# Minibinder variants against Brochothrix pullulanase

Target, pullulanase from Brochothrix (possibly a single domain of it): MELLSHTMDLLFDPTGIIEGERFEFFINFTVDEDDELYEANGLELRVLIGKKDENIRLITYHIRSIAKDTQIDIALDEDEEAEILAYCSAKITEQ

Starting binder: SLSKAEIKRIITRIYAPMLRALHAKVMEARRKAKPQPPRRRRRGAPLRPSNELERLSAMIDELLKAFLRAMRAV

Co-folded model of the target and the binder:
Amino acid sequence: MELLSHTMDLLFDPTGIIEGERFEFFINFTVDEDDELYEANGLELRVLIGKKDENIRLITYHIRSIAKDTQIDIALDEDEEAEILAYCSAKITEQ
Amino acid sequence: SLSKAEIKRIITRIYAPMLRALHAKVMEARRKAKPQPPRRRRRGAPLRPSNELERLSAMIDELLKAFLRAMRAV
Repeated sequence: MELLSHTMDLLFDPTGIIEGERFEFFINFTVDEDDELYEANGLELRVLIGKKDENIRLITYHIRSIAKDTQIDIALDEDEEAEILAYCSAKITEQ
Repeated sequence: SLSKAEIKRIITRIYAPMLRALHAKVMEARRKAKPQPPRRRRRGAPLRPSNELERLSAMIDELLKAFLRAMRAV
């Protein structure tokens, strides 16, 4: 799995009802051709990250076929989820 | 005519009760949460469905996006 580019949006609640901060990422990524996720035109990952104090956690994610514009119902493995969380955490800290 | 600040207050009055209601549902779902099976990548198998807590959290995000979009449009 190779992460190519991303966008990040802070979903801030100005009412103060929702605790912490939420970040929405859209990440373009690719996988090896022999992977069941493989898409010749690439994939998009939507990641929701929650941050409260110094605790950053992966809330959920969805995988989208860019060419078909459809959701793919195949889960990432634990190592891939950890990689996504680390990537997003680094981007949140840089901003 | 209404000022931008007045319009923003009206938008907040509309969204705050919805956020409050949804937050209450999240807190209720946390109290009832069952242990979730490990998520695994599976050849030919569908993604295991999100639990109720994950679904409610996604609804909060969509509501926040709509709220922020409305506030930016002012």

The site on the target combines strands, loops and a little helix. Target residues 9 to 18 offer nonpolar side chains, including L11, P14, I17 and I18. The target's strands mix charged R22, E24 and R46 with L48, T60 and H62, and its stretch from D73 to E80 is largely acidic. The binder has 74 residues, forming two helices joined by a long, arginine-rich loop.

All structures and outcomes here are model predictions, and none has been tested by experiment. Each variant is made from and compared with the parent, meaning the best design so far. Mutations are always in the binder, and target residues are labelled as such.

1. With A16L, the binder likely ranks below the parent. The mutation puts a larger nonpolar side chain on helix 1. Neither design can be placed reliably on the target, so contacts cannot explain the drop. A16 stays.

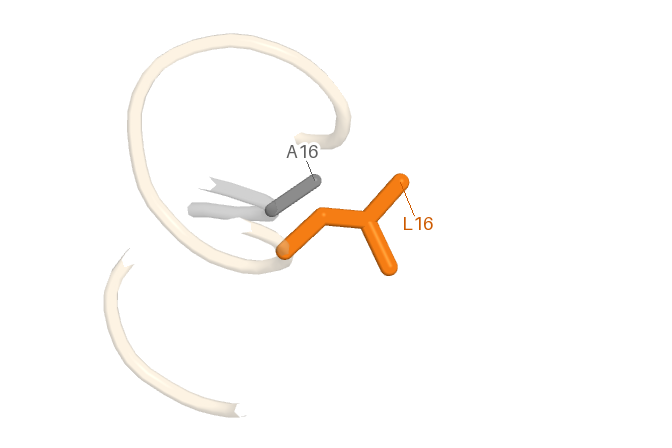
A16L, with the parent overlaid on the variant's pose and no target residue near enough to draw; close-ups show the old side chain in gray, the new in orange and target residues in blue. Only one of the repeated predictions is pictured each time, with dashes for its possible hydrogen bonds; the text goes by what most predictions agree on, which may be fewer bonds.

2. R43N and L47M together are predicted to have little effect on binding. One removes a positive charge from the loop, and the other exchanges a branched nonpolar side chain there for a more flexible one. The binding mode remains uncertain, and neither is kept.

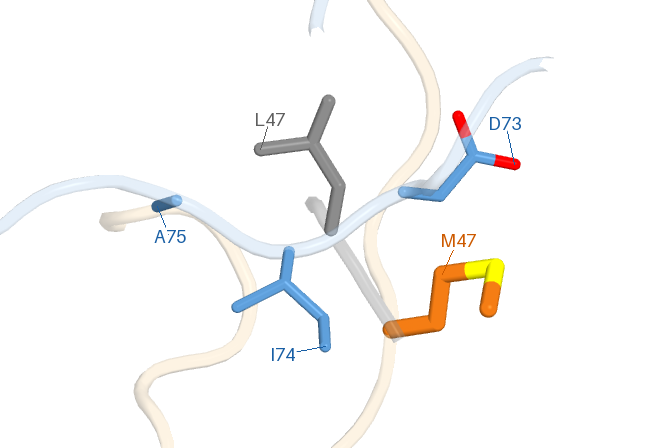
L47M beside target D73, I74 and A75.

3. Once R43Y is introduced, the binder is expected to bind the target much as before. An aromatic ring replaces the loop arginine, but the complex is still too uncertain to assign contacts. The parent is unchanged.

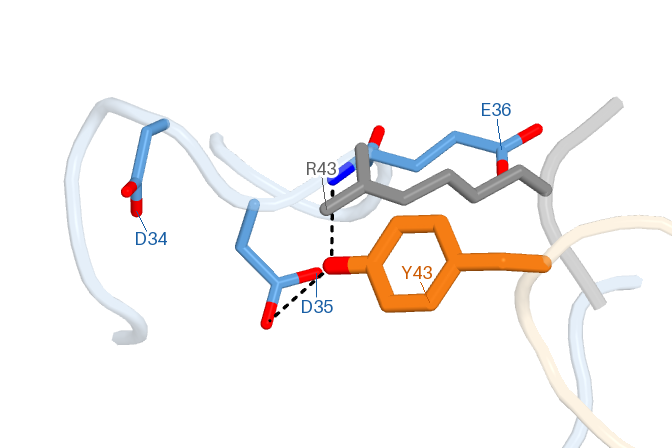
R43Y with target D34, D35 and E36.

4. The L19Y mutation compromises predicted affinity. Tyrosine adds bulk and a polar hydroxyl to helix 1, though without a dependable structure for either complex, the cause of the loss is unknown. L19 stays.

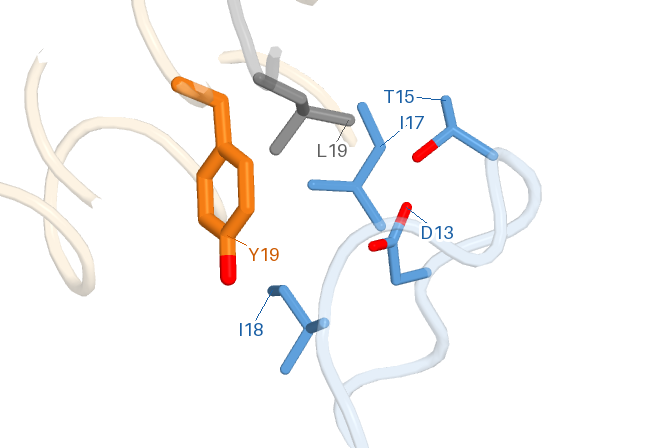
L19Y with target D13, T15, I17 and I18.

5. The A16I variant, modelled in complex with the target, is seemingly a weaker binder and is set aside. Again there are no trustworthy contacts to compare. Isoleucine and leucine both fare worse than alanine, which suggests that size matters here more than the position of the branch.

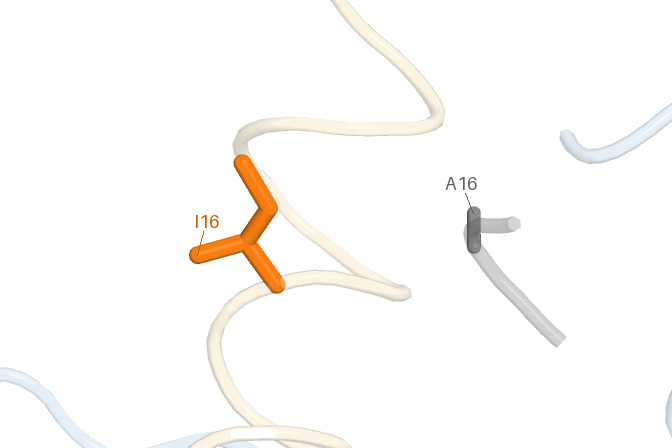
A16I, with the parent overlaid on the variant's pose and no target residue within drawing range.

6. R41P appears highly beneficial to predicted binding, and the binder now takes a well-defined position on the target. P41 only grazes target A75, L76, D77, E78 and E81, so direct contact hardly accounts for the gain. Proline restricts the backbone and may hold the loop in a shape that fits this stretch. This variant becomes the parent.

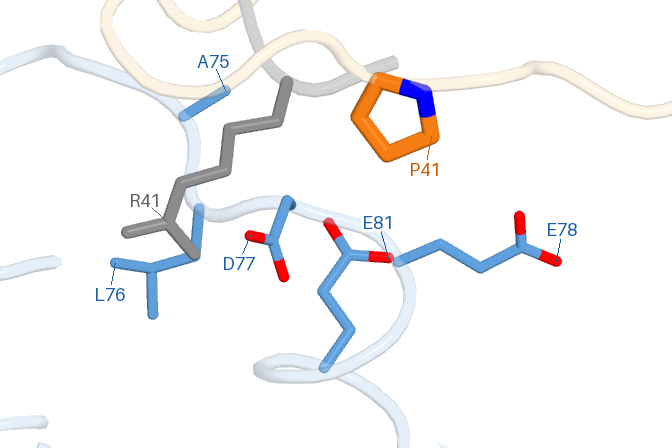
R41P with target A75 to E78 and E81, the earlier binder overlaid on the variant's pose.

7. With R42K, the binder likely ranks alongside the parent. Both loop side chains are positive and merely brush target A75, so the position probably contributes little directly. Elsewhere, binder R43 gains contact with target D77, while binder S57 loses a backbone hydrogen bond to target R22 and binder L64 leaves target L11. R42 stays.

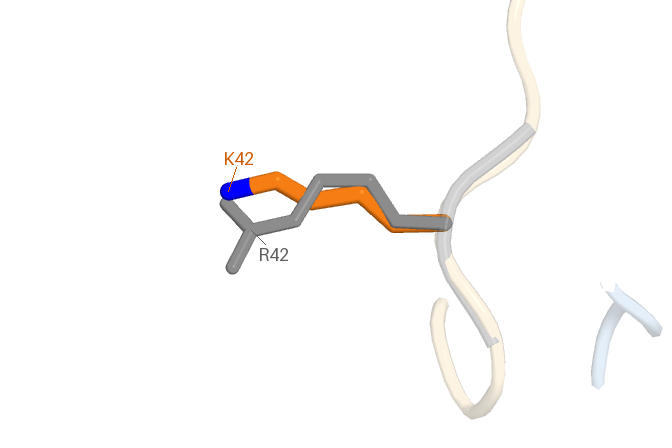
R42K, with no target residue close enough to be shown.

8. F67L is predicted to weaken binding greatly. In the parent, this helix 2 ring rests against target P14 and T15; with leucine, the binder no longer has a reliable placement. Aromatic faces stack well on proline rings, and the smaller leucine probably cannot reproduce that fit. F67 is retained.

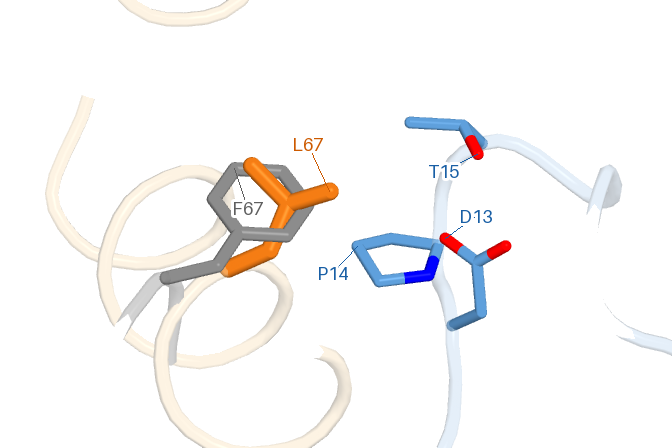
F67L overlaid on the parent's pose, with target D13, P14 and T15.

9. Once A16F is introduced, the binder is expected to bind far more loosely. A16 lightly touches target T15 and I17, whereas the variant has no well-defined binding mode. All three larger residues tried here do worse, suggesting that this part of helix 1 has little room. Alanine stays.

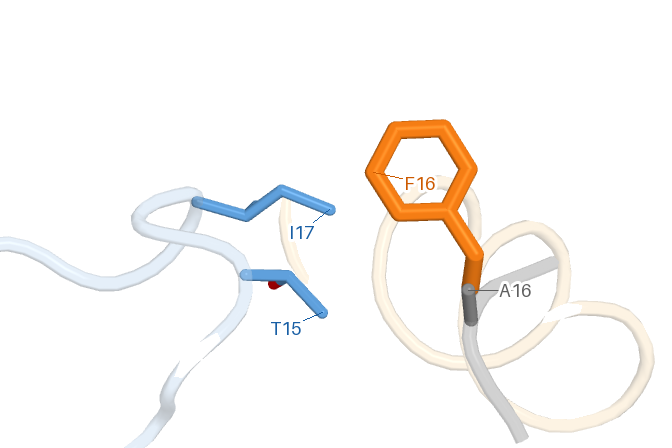
A16F beside target T15 and I17.

10. The G44M mutation severely compromises predicted affinity. G44 forms a main-chain hydrogen bond with the backbone of target A75, and with methionine the whole placement becomes uncertain. Glycine allows backbone angles that other residues disfavor, and the loop may need these to pair with the target. G44 is retained.

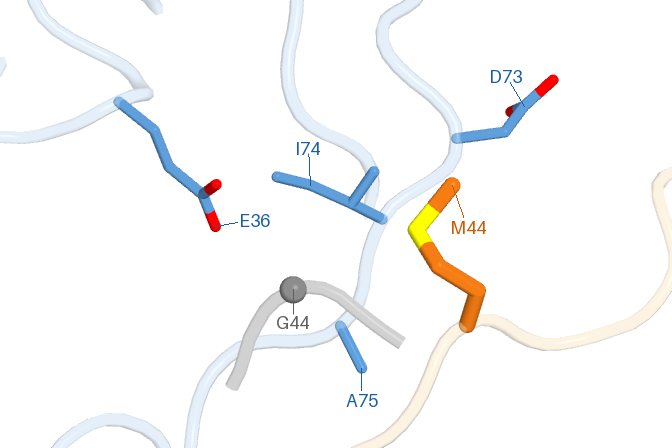
G44M overlaid on the parent's pose, with target E36, D73, I74 and A75.

11. The L47K variant, modelled with the target, is seemingly no different as a binder. Leucine lies against target Y61, D73, I74 and A75. Lysine gives up target I74 and A75, but keeps the backbone pairing with target D73 and adds a hydrogen bond to the backbone of target Y61. Binder P41 and R43 also gain packing, while binder S57 loses its backbone bond to target R22. These changes may offset one another, and L47 stays.

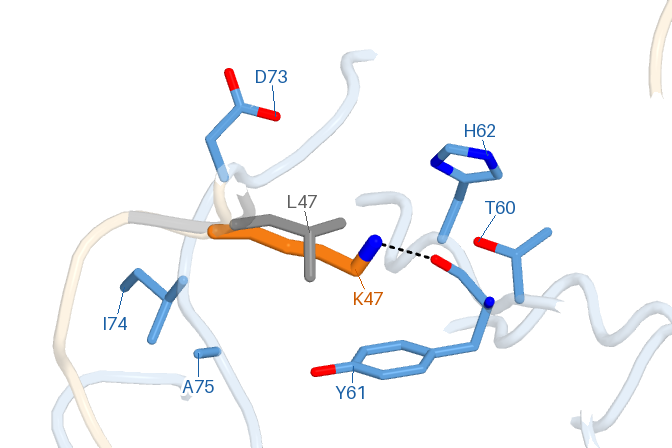
L47K with target T60 to H62 and D73 to A75.

12. K65A appears strongly beneficial to modelled binding. On helix 2, K65 contacts target L11 and forms a salt bridge with target E24, but also sits near the positive target R46. Alanine only skims these residues. Relief from repulsion or crowding plausibly outweighs the lost bridge. Binder L19 also shifts from target I17 to P14 and T15, binder R20 meets target T15, and binder S57 loses its hydrogen bonding to target R22. K65A is carried forward.

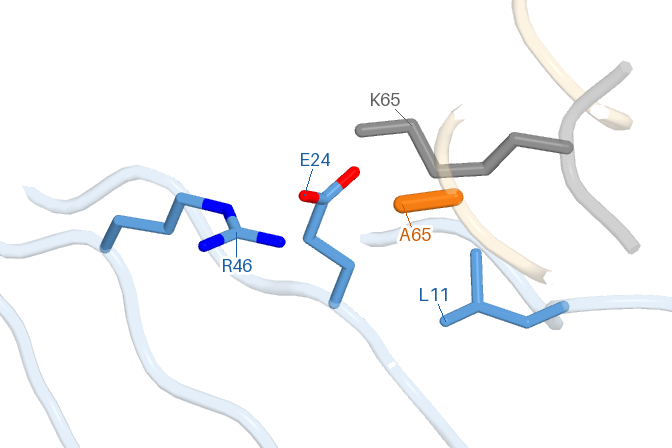
K65A with target L11, E24 and R46.

13. With A58I, the binder likely ranks level with the parent. A58, on helix 2, has no lasting target contact, while isoleucine reaches target T60. Binder Y15 gains contacts with target D13, P14 and T15, but binder L19 and R20 lose some packing, and binder L47 loses its backbone pairing with target D73. The exchanges seem to balance, and the parent is unchanged.

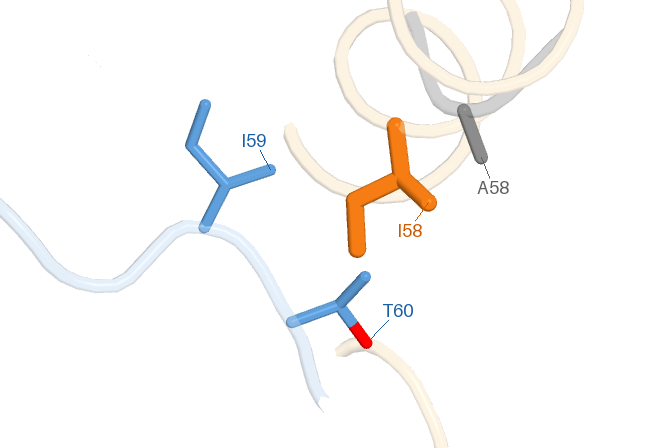
A58I beside target I59 and T60.

14. A58I combined with L68N improves predicted binding. I58 again reaches target T60. Further along helix 2, L68 lies against target D9 and L11, whereas asparagine keeps the contact with target L11 and hydrogen bonds to the backbone of target F12. Because A58I alone made little difference, the gain probably depends on N68 satisfying that backbone group, either independently or with help from I58. Binder R48 also gains a salt bridge to target D73, binder D61 settles against target R22, and binder L47 rearranges its bonding to target D73 while leaving target I74. Both mutations enter the parent.

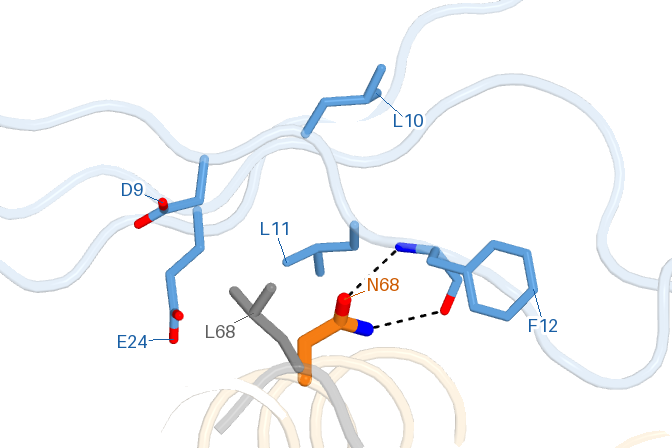
L68N with target D9 to F12 and E24.

15. Once R40K is introduced, the binder is expected to bind about as before. Arginine forms a salt bridge with target E78; lysine instead pairs with target E81 and hydrogen bonds to the backbone of target L76. This acidic stretch seems to accept either positive side chain from the loop. R40 stays.

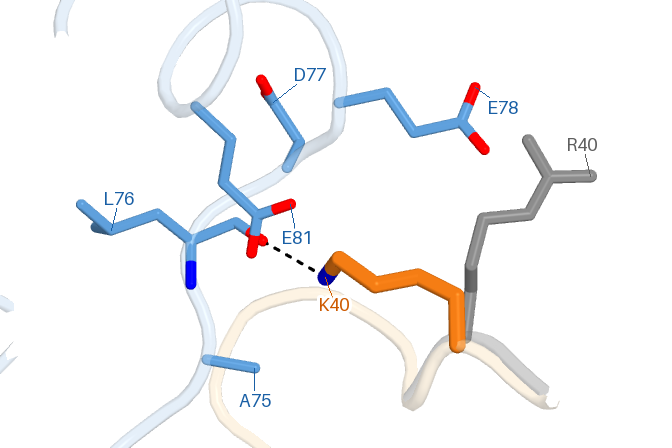
R40K with target A75 to E78 and E81.

16. The R72I mutation spares predicted affinity. R72, near the end of helix 2, forms salt bridges with target D9 and E24, while isoleucine makes no persistent contact. Those bridges apparently add little, perhaps because water competes for the charged groups. The mutation is not kept.

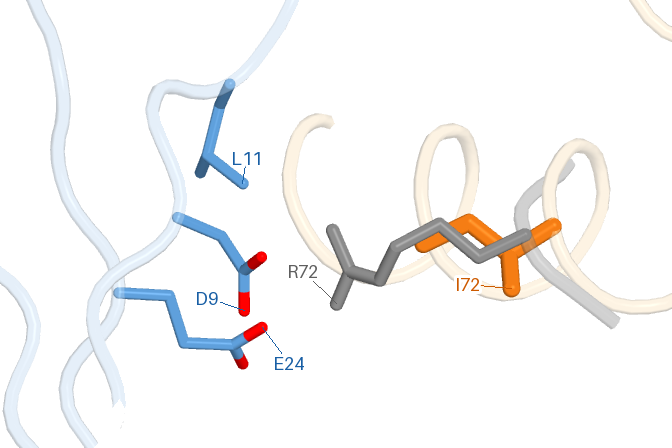
R72I with target D9, L11 and E24.

17. The variant carrying R48H and A65E, modelled with the target, is seemingly a much weaker binder. H48 loses the loop's salt bridge to target D73. E65 pairs with target R46 and contacts target L48, but brings a negative charge near target E24, mirroring the conflict seen with lysine. Binder E62 loses its own bridge to target R46, and binder L47 and I58 lose interactions with target D73 and T60, respectively. Either mutation or both could be responsible, and neither is kept.

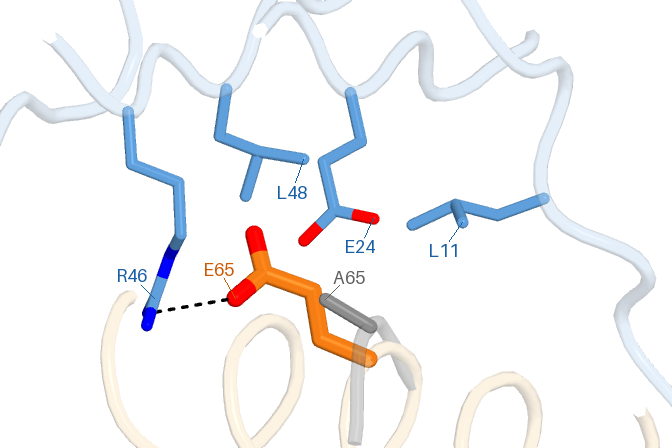
A65E with target L11, E24, R46 and L48.

18. D61W together with E62Y appears detrimental to predicted binding. In the parent, these helix 2 acids form salt bridges with target R22 and R46, respectively. W61 instead hydrogen bonds to target E24 and lies across target R46, L48, T60 and H62. Y62 keeps a hydrogen bond to target H62 and leans on it, but leaves target L48. Binder H23 and N68 gain contacts, while binder I60, L64 and R72 lose some. The aromatic packing may not repay the lost charge pairing, though the two mutations cannot be judged separately. The parent stands.

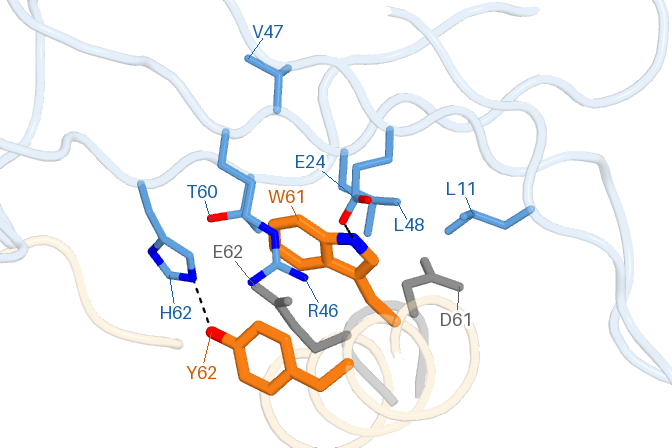
D61W and E62Y with target L11, E24, R46, V47, L48, T60 and H62.

The best design overall is variant 14, which carries R41P, A58I, K65A and L68N. It is predicted to bind far better than the start, with a confidently modelled interface.

Final binder: SLSKAEIKRIITRIYAPMLRALHAKVMEARRKAKPQPPRRPRRGAPLRPSNELERLSIMIDELLAAFNRAMRAV

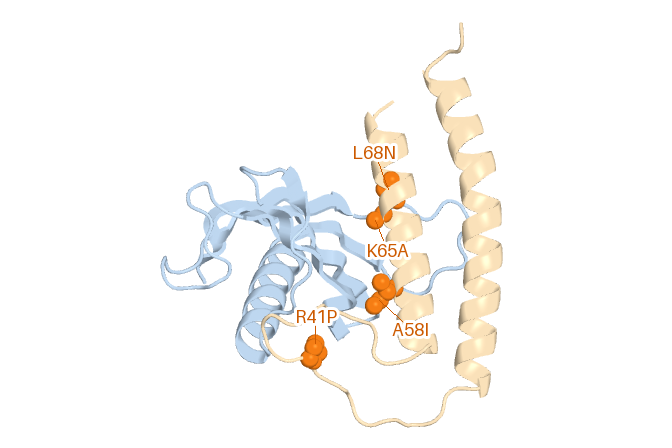
The whole final complex, with the target in pale blue, the binder in pale orange and side chains that differ from the start as orange spheres.

The predictions favor a binder whose loop follows the target's acidic stretch, with binder G44 and A45 pairing with the backbone of target A75. Proline at binder position 41 and glycine at 44 seem to supply the necessary shape. Binder R40, R43 and R48 meet the surrounding acids, and lysine is tolerated at binder positions 40, 42 and 47.

Against the target's nonpolar loop, the predictions favor phenylalanine at binder position 67, leucine at 19 and a small alanine at 16. Over the strands, they favor acids at binder positions 61 and 62 facing target R22 and R46, and a small, uncharged residue at 65. Asparagine at binder position 68, tried only alongside I58, offers a hydrogen bond to the target's backbone, while the salt bridges of binder R72 seem dispensable. In the binder, the models argue against bulk at 16, replacing G44, losing the ring at 67, exchanging both acids at 61 and 62 for aromatics, and probably either charge at 65.